Researcher: A mostly helical surface that mixes charged side chains with greasy ones poses a chemical problem: a binder must cover the nonpolar parts while compensating any charge it takes out of water. Here that surface belongs to a DNA-binding MarR family transcriptional regulator from Bacillales, and the binder is an antibody Fv.

The target is: MYYKQLAKHFFDYMVTTNIGPMEPPDPKDYSRGEVGILIHLAFRKDGVTSGLLSEALHVSTGRIASALKTLEKKQLIERREDLSDKRRVNVFITDKGRSTILKKHEEAIERMEKSLEKLGEEDAKKFVELSMRFFS

The starting Fv is: VH: EVQLVESGGGLVQPGGSLRLSCAASGFDLEMYNIHWVRQAPGKGLEWVAYINALARLTYYADSVKGRFTISADTSKNTAYLQMNSLRAEDTAVYYCARQGEPDIGYPGAFDYWGQGTLVTVSS VL: DIQMTQSPSSLSASVGDRVTITCRASQSIDYYLAWYQQKPGKAPKLLIYSADNLQSGVPSRFSGSRSGTDFTLTISSLQPEDFATYYCQQYRNRKHYTFGQGTKVEIK

Predicted complex (target, then binder):
Amino acid sequence: MYYKQLAKHFFDYMVTTNIGPMEPPDPKDYSRGEVGILIHLAFRKDGVTSGLLSEALHVSTGRIASALKTLEKKQLIERREDLSDKRRVNVFITDKGRSTILKKHEEAIERMEKSLEKLGEEDAKKFVELSMRFFS
Amino acid sequence: EVQLVESGGGLVQPGGSLRLSCAASGFDLEMYNIHWVRQAPGKGLEWVAYINALARLTYYADSVKGRFTISADTSKNTAYLQMNSLRAEDTAVYYCARQGEPDIGYPGAFDYWGQGTLVTVSS
Amino acid sequence: DIQMTQSPSSLSASVGDRVTITCRASQSIDYYLAWYQQKPGKAPKLLIYSADNLQSGVPSRFSGSRSGTDFTLTISSLQPEDFATYYCQQYRNRKHYTFGQGTKVEIK
Repeated sequence: MYYKQLAKHFFDYMVTTNIGPMEPPDPKDYSRGEVGILIHLAFRKDGVTSGLLSEALHVSTGRIASALKTLEKKQLIERREDLSDKRRVNVFITDKGRSTILKKHEEAIERMEKSLEKLGEEDAKKFVELSMRFFS
Repeated sequence: EVQLVESGGGLVQPGGSLRLSCAASGFDLEMYNIHWVRQAPGKGLEWVAYINALARLTYYADSVKGRFTISADTSKNTAYLQMNSLRAEDTAVYYCARQGEPDIGYPGAFDYWGQGTLVTVSS
Repeated sequence: DIQMTQSPSSLSASVGDRVTITCRASQSIDYYLAWYQQKPGKAPKLLIYSADNLQSGVPSRFSGSRSGTDFTLTISSLQPEDFATYYCQQYRNRKHYTFGQGTKVEIK
């Protein structure tokens, strides 16, 4: 119970600060840009432009365009023209995309929980404290 | 149910000191950022300070740095604001607030607030 | 520091009116903006987070939007309980938080 709460807090901190391992579970399936886009759409803000994604993820517009093409082919995202500004195209996560990234998020928290359990409560808490301070 | 209750406000002379308490219930204070926000009479909201008790991180507004110290006692599920060298412009209602559980990738807004405690700094 | 400029400072409206309040950030804050409602003698209450996400338990007549660094709170049909002061707040900077100066919505 405490370790799961601690793991969730630390994992969300790492994602929020763009630190630590945000690696795809299988490189053949997803790139770092693809996972980053899904995380942003699912957990930060859905319905944003590719330019915002490029800026937020610190990834070139070319790499974002390539990742979006792949994600769209996989039916994990969709693109819609903005009705109020037809030059603007917004990127949305699909139900399939959301389910995929939610499952990966749960699995990542469980792995972190198990790793923290290996340290014991005192050391796990200290590890999280020091890590958060180091990257603050 | 999530609840925050401030206490410790009162009348104090300029240069004096006062300690405010923020007692939390319905959640583990250690797992959230706890903020102090103040509101001078008839004025808007002003952020003062926050603590992350788990990471032992504290941050302060420039107007209070060096004079105010935020702390927490996690065994009592309570945060504190020690206010020293008080000035007339520190007169305000002081609220504590919880910064909500972040969704992955987002810091939260302030989802729960206490009722406030009045601090009056006057001769 | 990120300054939040809120307008108008006050407005008068009737029940049923559509009310719009704006908030401008002095620099990009992405979507890290909240709106709070405060009634006299009460603590602020969170209405909107992430610029346009409605907090649980908040009526659907409240909505938020963003255009660049300009943010808008809209009340589609003002109700008697909506007469209050509204504040925007940035939380992009995790070391320093800033509120707008407030907008008082009064009964006409």

Modeller: Nothing here is measured; the structures and all effects on binding are a model's predictions. H: and L: mark the antibody's heavy and light chains, and target residues have no prefix. Numbering is sequential along each chain, with no antibody scheme.

Researcher: What does L:R94G do in CDR-L3?

Modeller: It ranks about level with the start. The arginine hydrogen-bonds to the backbone of T16, whereas glycine makes no lasting contact, which suggests that this bond contributes little. The starting design stays.

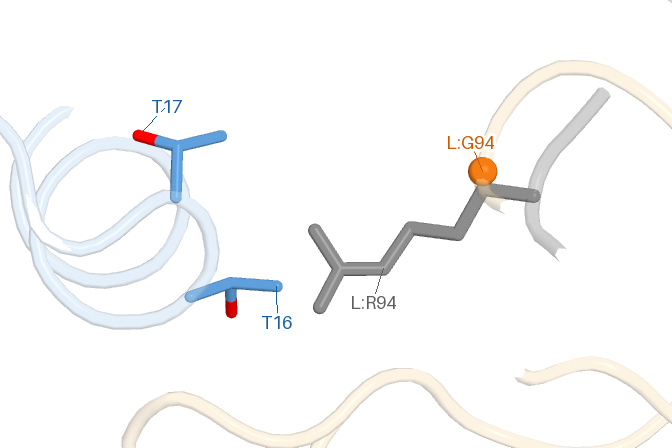
L:R94G beside T16 and T17, with the old side chain in gray, the new residue in orange and target residues in blue. Here and below, any dashes link polar atoms that lie close in one sampled model; some don't hold up in repeat predictions, and the text doesn't count them.

Researcher: And H:M31F in CDR-H1?

Modeller: Computed binding goes up. Methionine rests against Y2 and Q5. Phenylalanine keeps those contacts and the backbone hydrogen bond to H9, and also lies against L6 and H9. Next door, H:E30 gains a hydrogen bond to Y2. The broad, rigid ring probably covers this helical patch better than a flexible chain does. This becomes the best design so far.

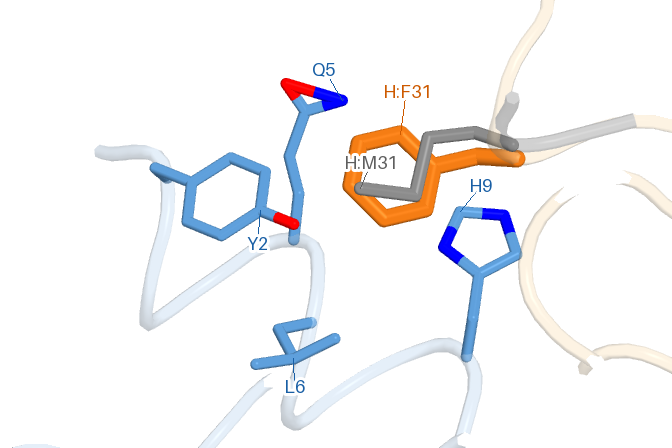
H:M31F with target residues Y2, Q5, L6 and H9.

Researcher: Suppose we add H:L57I in CDR-H2 and L:D30L in CDR-L1.

Modeller: That design ranks higher, and both mutations carry forward alongside H:M31F. H:I57 keeps the leucine's contact with R133 but loses S136. L:L30 gives up the aspartate's salt bridge to R44 and settles against E55 and A56. Hydrogen bonds appear from L:S28 to E55 and from L:Y31 to H40, although H:R56 comes near the similarly charged R133. A better seating of CDR-L1 may explain the gain, but neither mutation can be credited alone.

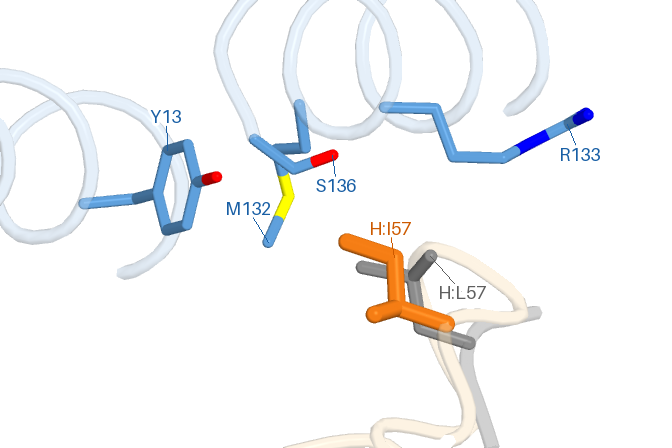
H:L57I with target residues Y13, M132, R133 and S136.

Researcher: How about H:I104L in CDR-H3 with L:N53D in CDR-L2?

Modeller: The pair scores about even with the best design so far. Leucine retains the isoleucine's contacts with D12, F43 and H105, adding F11, I39 and a backbone hydrogen bond to D12. L:D53 turns a hydrogen bond with K45 into a salt bridge. The interface looks richer without ranking higher, and neither mutation is kept.

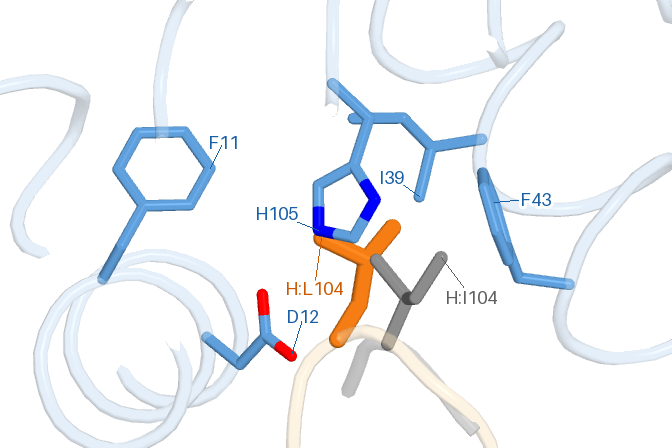
H:I104L among target residues F11, D12, I39, F43 and H105.

Researcher: What happens with H:L54K and H:I57Y, both in CDR-H2?

Modeller: They are computed to be unfavorable together. H:L54 sits in a nonpolar cluster of L6, V128 and M132, while lysine reaches only L6 and H9. The tyrosine extends beyond R133 to Y13 and S136, but H:F31 loses Y2 and L6, and H:E30 loses its salt bridge to K125. A charge in that greasy cluster is a plausible cause, though the bulkier tyrosine could also be responsible.

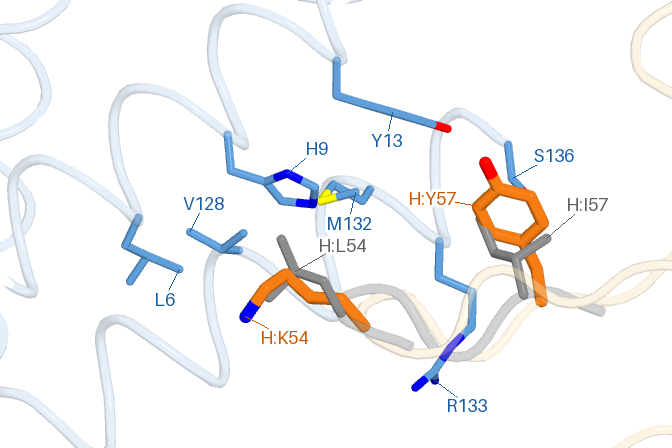
H:L54K and H:I57Y with target residues L6, H9, Y13, V128, M132, R133 and S136.

Researcher: Take L:Y31D in CDR-L1.

Modeller: It ranks lower. Tyrosine hydrogen-bonds to H40 and lies against H40, K45 and L52. Aspartate replaces all that with salt bridges to R44 and K45. Elsewhere, L:N53 loses its hydrogen bond to K45, while L:Y32 gains one to R44 and CDR-H3 picks up I39 and T16. The new charge pairs apparently cannot repay the loss of the ring, perhaps because water competes well for surface charges.

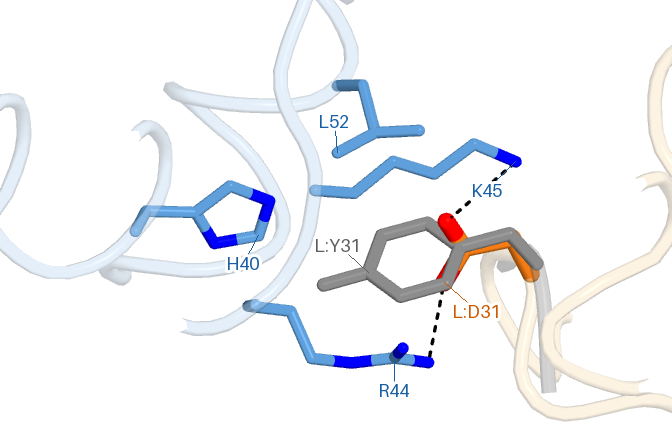
L:Y31D with target residues H40, R44, K45 and L52.

Researcher: What about L:D52Q in CDR-L2?

Modeller: Computed binding goes down. The aspartate's salt bridge to K45 becomes a hydrogen bond from neutral glutamine, and both L:N53 and the L:S50 backbone contact stop hydrogen-bonding to that lysine. The carboxylate seems to hold K45 where the rest of the loop can reach it, so L:D52 stays.

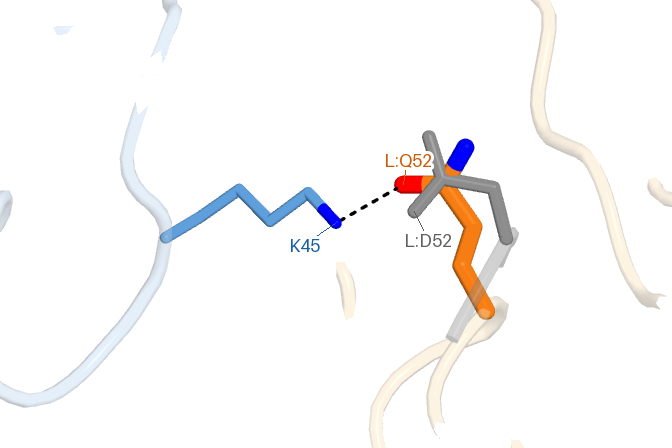
L:D52Q beside target residue K45.

Researcher: And L:N53D by itself?

Modeller: The ranking is essentially unchanged, so asparagine remains. Its hydrogen bond to K45 again becomes a salt bridge. With L:D52 already paired to that lysine, another negative charge may gain only about as much as it costs to shed its water.

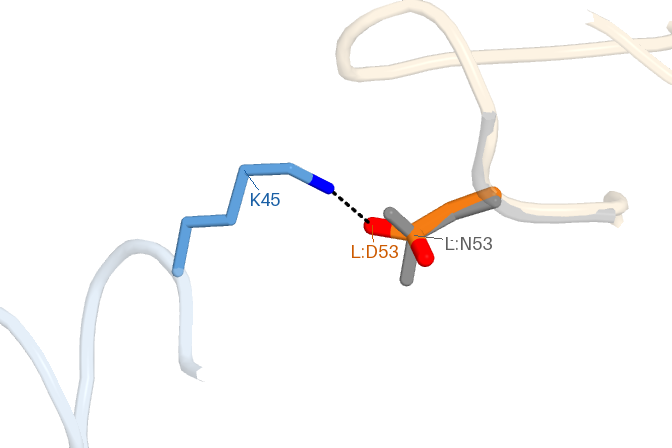
L:N53D beside target residue K45.

Researcher: How does H:P102I in CDR-H3 fare with L:Y31L?

Modeller: It scores far below the best design so far. The proline only grazes K8, and isoleucine only grazes F43 and R44. L:L31 keeps K45 and L52 but loses both the packing and the hydrogen bond to H40. Some contacts form elsewhere, such as H:L54 with K125, but H:R56 stops packing against E129, H:I104 leaves D12, and L:S50 loses its bond to K45. Losing the tyrosine may matter, as may losing proline's restraint on the loop; this design cannot separate them.

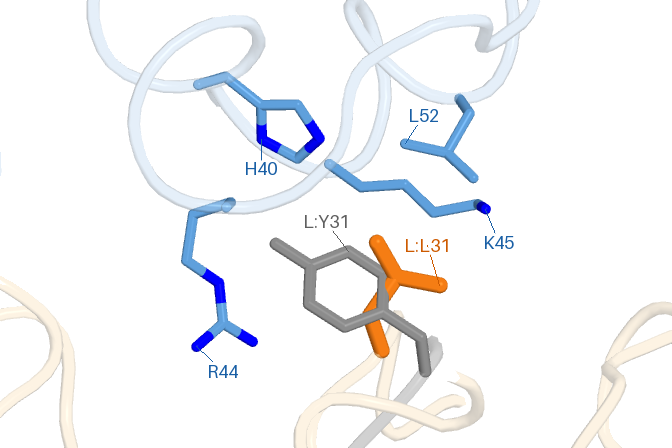
L:Y31L with target residues H40, R44, K45 and L52.

Researcher: What comes of combining L:D52Y and L:R94K?

Modeller: Computed binding drops sharply. L:Y52 leans on K45 with no salt bridge, while L:K94 sits against T16, which the arginine only brushes in the best design so far. The L:S50 bond to K45 goes, as does heavy-chain packing from H:R56 to E129 and H:I104 to D12, despite new contacts such as H:I57 with M132. Since L:R94 tolerates even glycine and L:D52Q is unfavorable alone, the missing carboxylate is the likelier cause, though that is an inference.

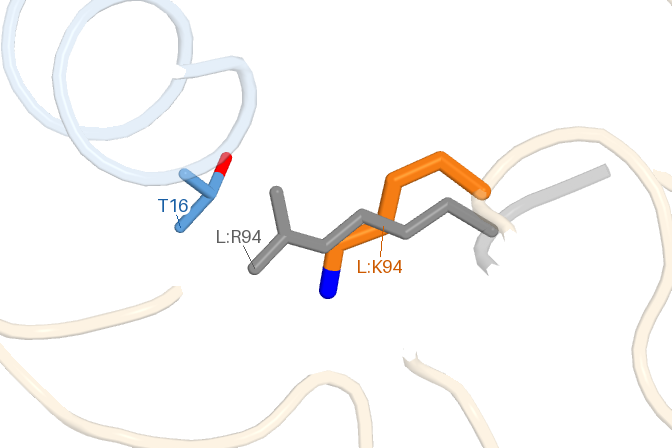
L:R94K beside target residue T16.

Researcher: And H:I104L by itself?

Modeller: It ranks about the same and is not carried forward. Leucine touches D12, F43 and H105, as isoleucine does, and adds I39. H:R56 also moves clear of the positive K126. This patch appears to accept either branching of a hydrophobic side chain this size.

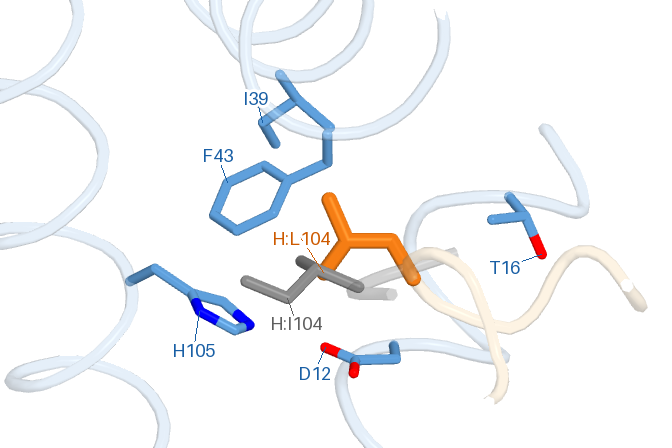
H:I104L among target residues D12, T16, I39, F43 and H105.

Researcher: Consider H:A55K in CDR-H2 with H:D103Q in CDR-H3.

Modeller: That combination is computed to be unfavorable. Alanine touches M132 and makes a backbone hydrogen bond to R133. Lysine keeps M132 and reaches Y13, but the bond is lost. Glutamine rests on F43, which the aspartate hardly meets. H:R56 moves away from K126, while L:R66 approaches another positive residue, R88. Both mutations make the binder more positive, which may suit a site rich in lysine and arginine poorly, or the lysine may simply be too long.

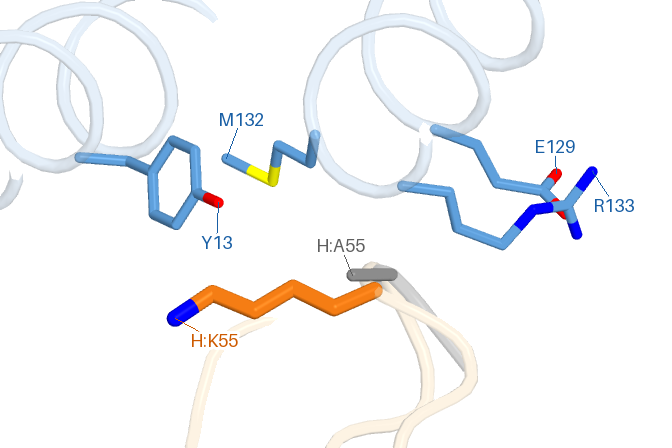
H:A55K with target residues Y13, E129, M132 and R133.

Researcher: What about H:Y59I in CDR-H2 with L:L30E?

Modeller: The design scores below the best so far. H:Y59 just brushes S136, and isoleucine has no persistent partner. L:E30 trades the leucine's packing against E55 and A56 for a salt bridge to R44, which also gains a hydrogen bond from L:Y32. However, the glutamate sits near the negative E55, L:R92 loses its salt bridge to E55, and H:I104 leaves D12. Repulsion is a reasonable guess, consistent with the gain when L:D30 is replaced, but both comparisons include another mutation.

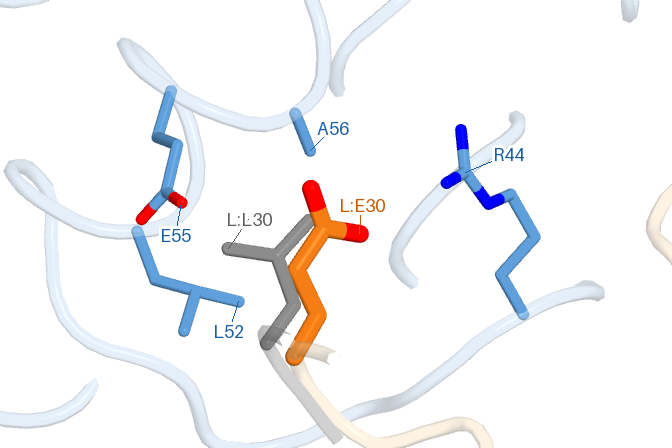
L:L30E with target residues R44, L52, E55 and A56.

Researcher: And the neighboring mutations L:L30I and L:Y31R?

Modeller: They rank far lower, and the antibody shifts on the target. L:I30 meets H58 instead of E55 and A56. L:R31 abandons the tyrosine's contacts with H40, K45 and L52 and lies against R44, positive beside positive. L:S28 loses its bond to E55, and heavy-chain contacts rearrange too. Repulsion and the missing ring could drive the shift, although isoleucine's different shape may contribute.

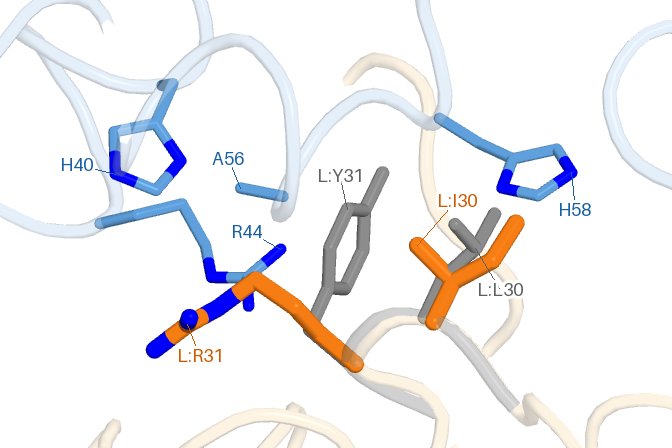
L:Y31R and L:L30I near H40, R44, A56 and H58, with the old binder laid onto the new pose.

Researcher: Which design is best overall?

Modeller: The one carrying H:M31F, H:L57I and L:D30L. It ranks far above the start, and its predicted interface is moderately confident.

Its sequence is: VH: EVQLVESGGGLVQPGGSLRLSCAASGFDLEFYNIHWVRQAPGKGLEWVAYINALARITYYADSVKGRFTISADTSKNTAYLQMNSLRAEDTAVYYCARQGEPDIGYPGAFDYWGQGTLVTVSS VL: DIQMTQSPSSLSASVGDRVTITCRASQSILYYLAWYQQKPGKAPKLLIYSADNLQSGVPSRFSGSRSGTDFTLTISSLQPEDFATYYCQQYRNRKHYTFGQGTKVEIK

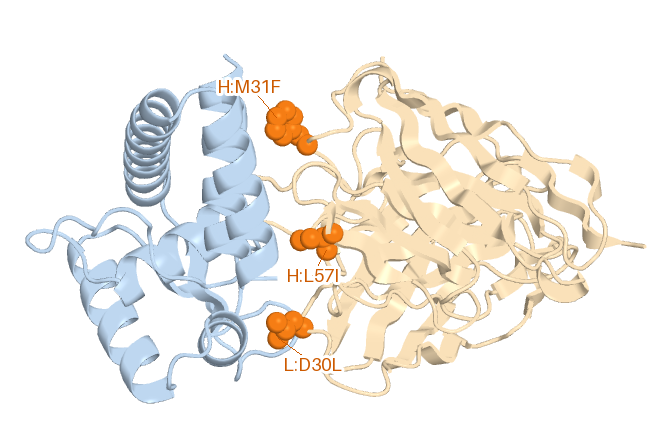
The whole final complex, with the target in pale blue, the binder in pale orange and the side chains from H:M31F, H:L57I and L:D30L as orange spheres.

Researcher: So what does this target want from a binder?

Modeller: On the heavy chain, the predictions favor an aromatic ring at H:31 over Y2, Q5, L6 and H9, the only gain traced to a single mutation. On evidence from paired mutations, they also favor leucine at H:54 against L6, V128 and M132, a small residue at H:55, and isoleucine at H:57. Either isoleucine or leucine serves at H:104, against F43 and H105.

On the light chain, they favor tyrosine at L:31, offering both a ring and a hydrogen bond to H40, and aspartate at L:52, paired with K45. Less certainly, they favor leucine at L:30 beside E55 and A56. L:53 takes asparagine or aspartate, and L:94 can do without its arginine.

They argue against replacing L:Y31 or neutralizing L:D52 and, more tentatively, against lysine at H:54 or H:55 and an acid at L:30. Extra salt bridges are no sure route to better predicted binding here, especially when they displace nonpolar packing.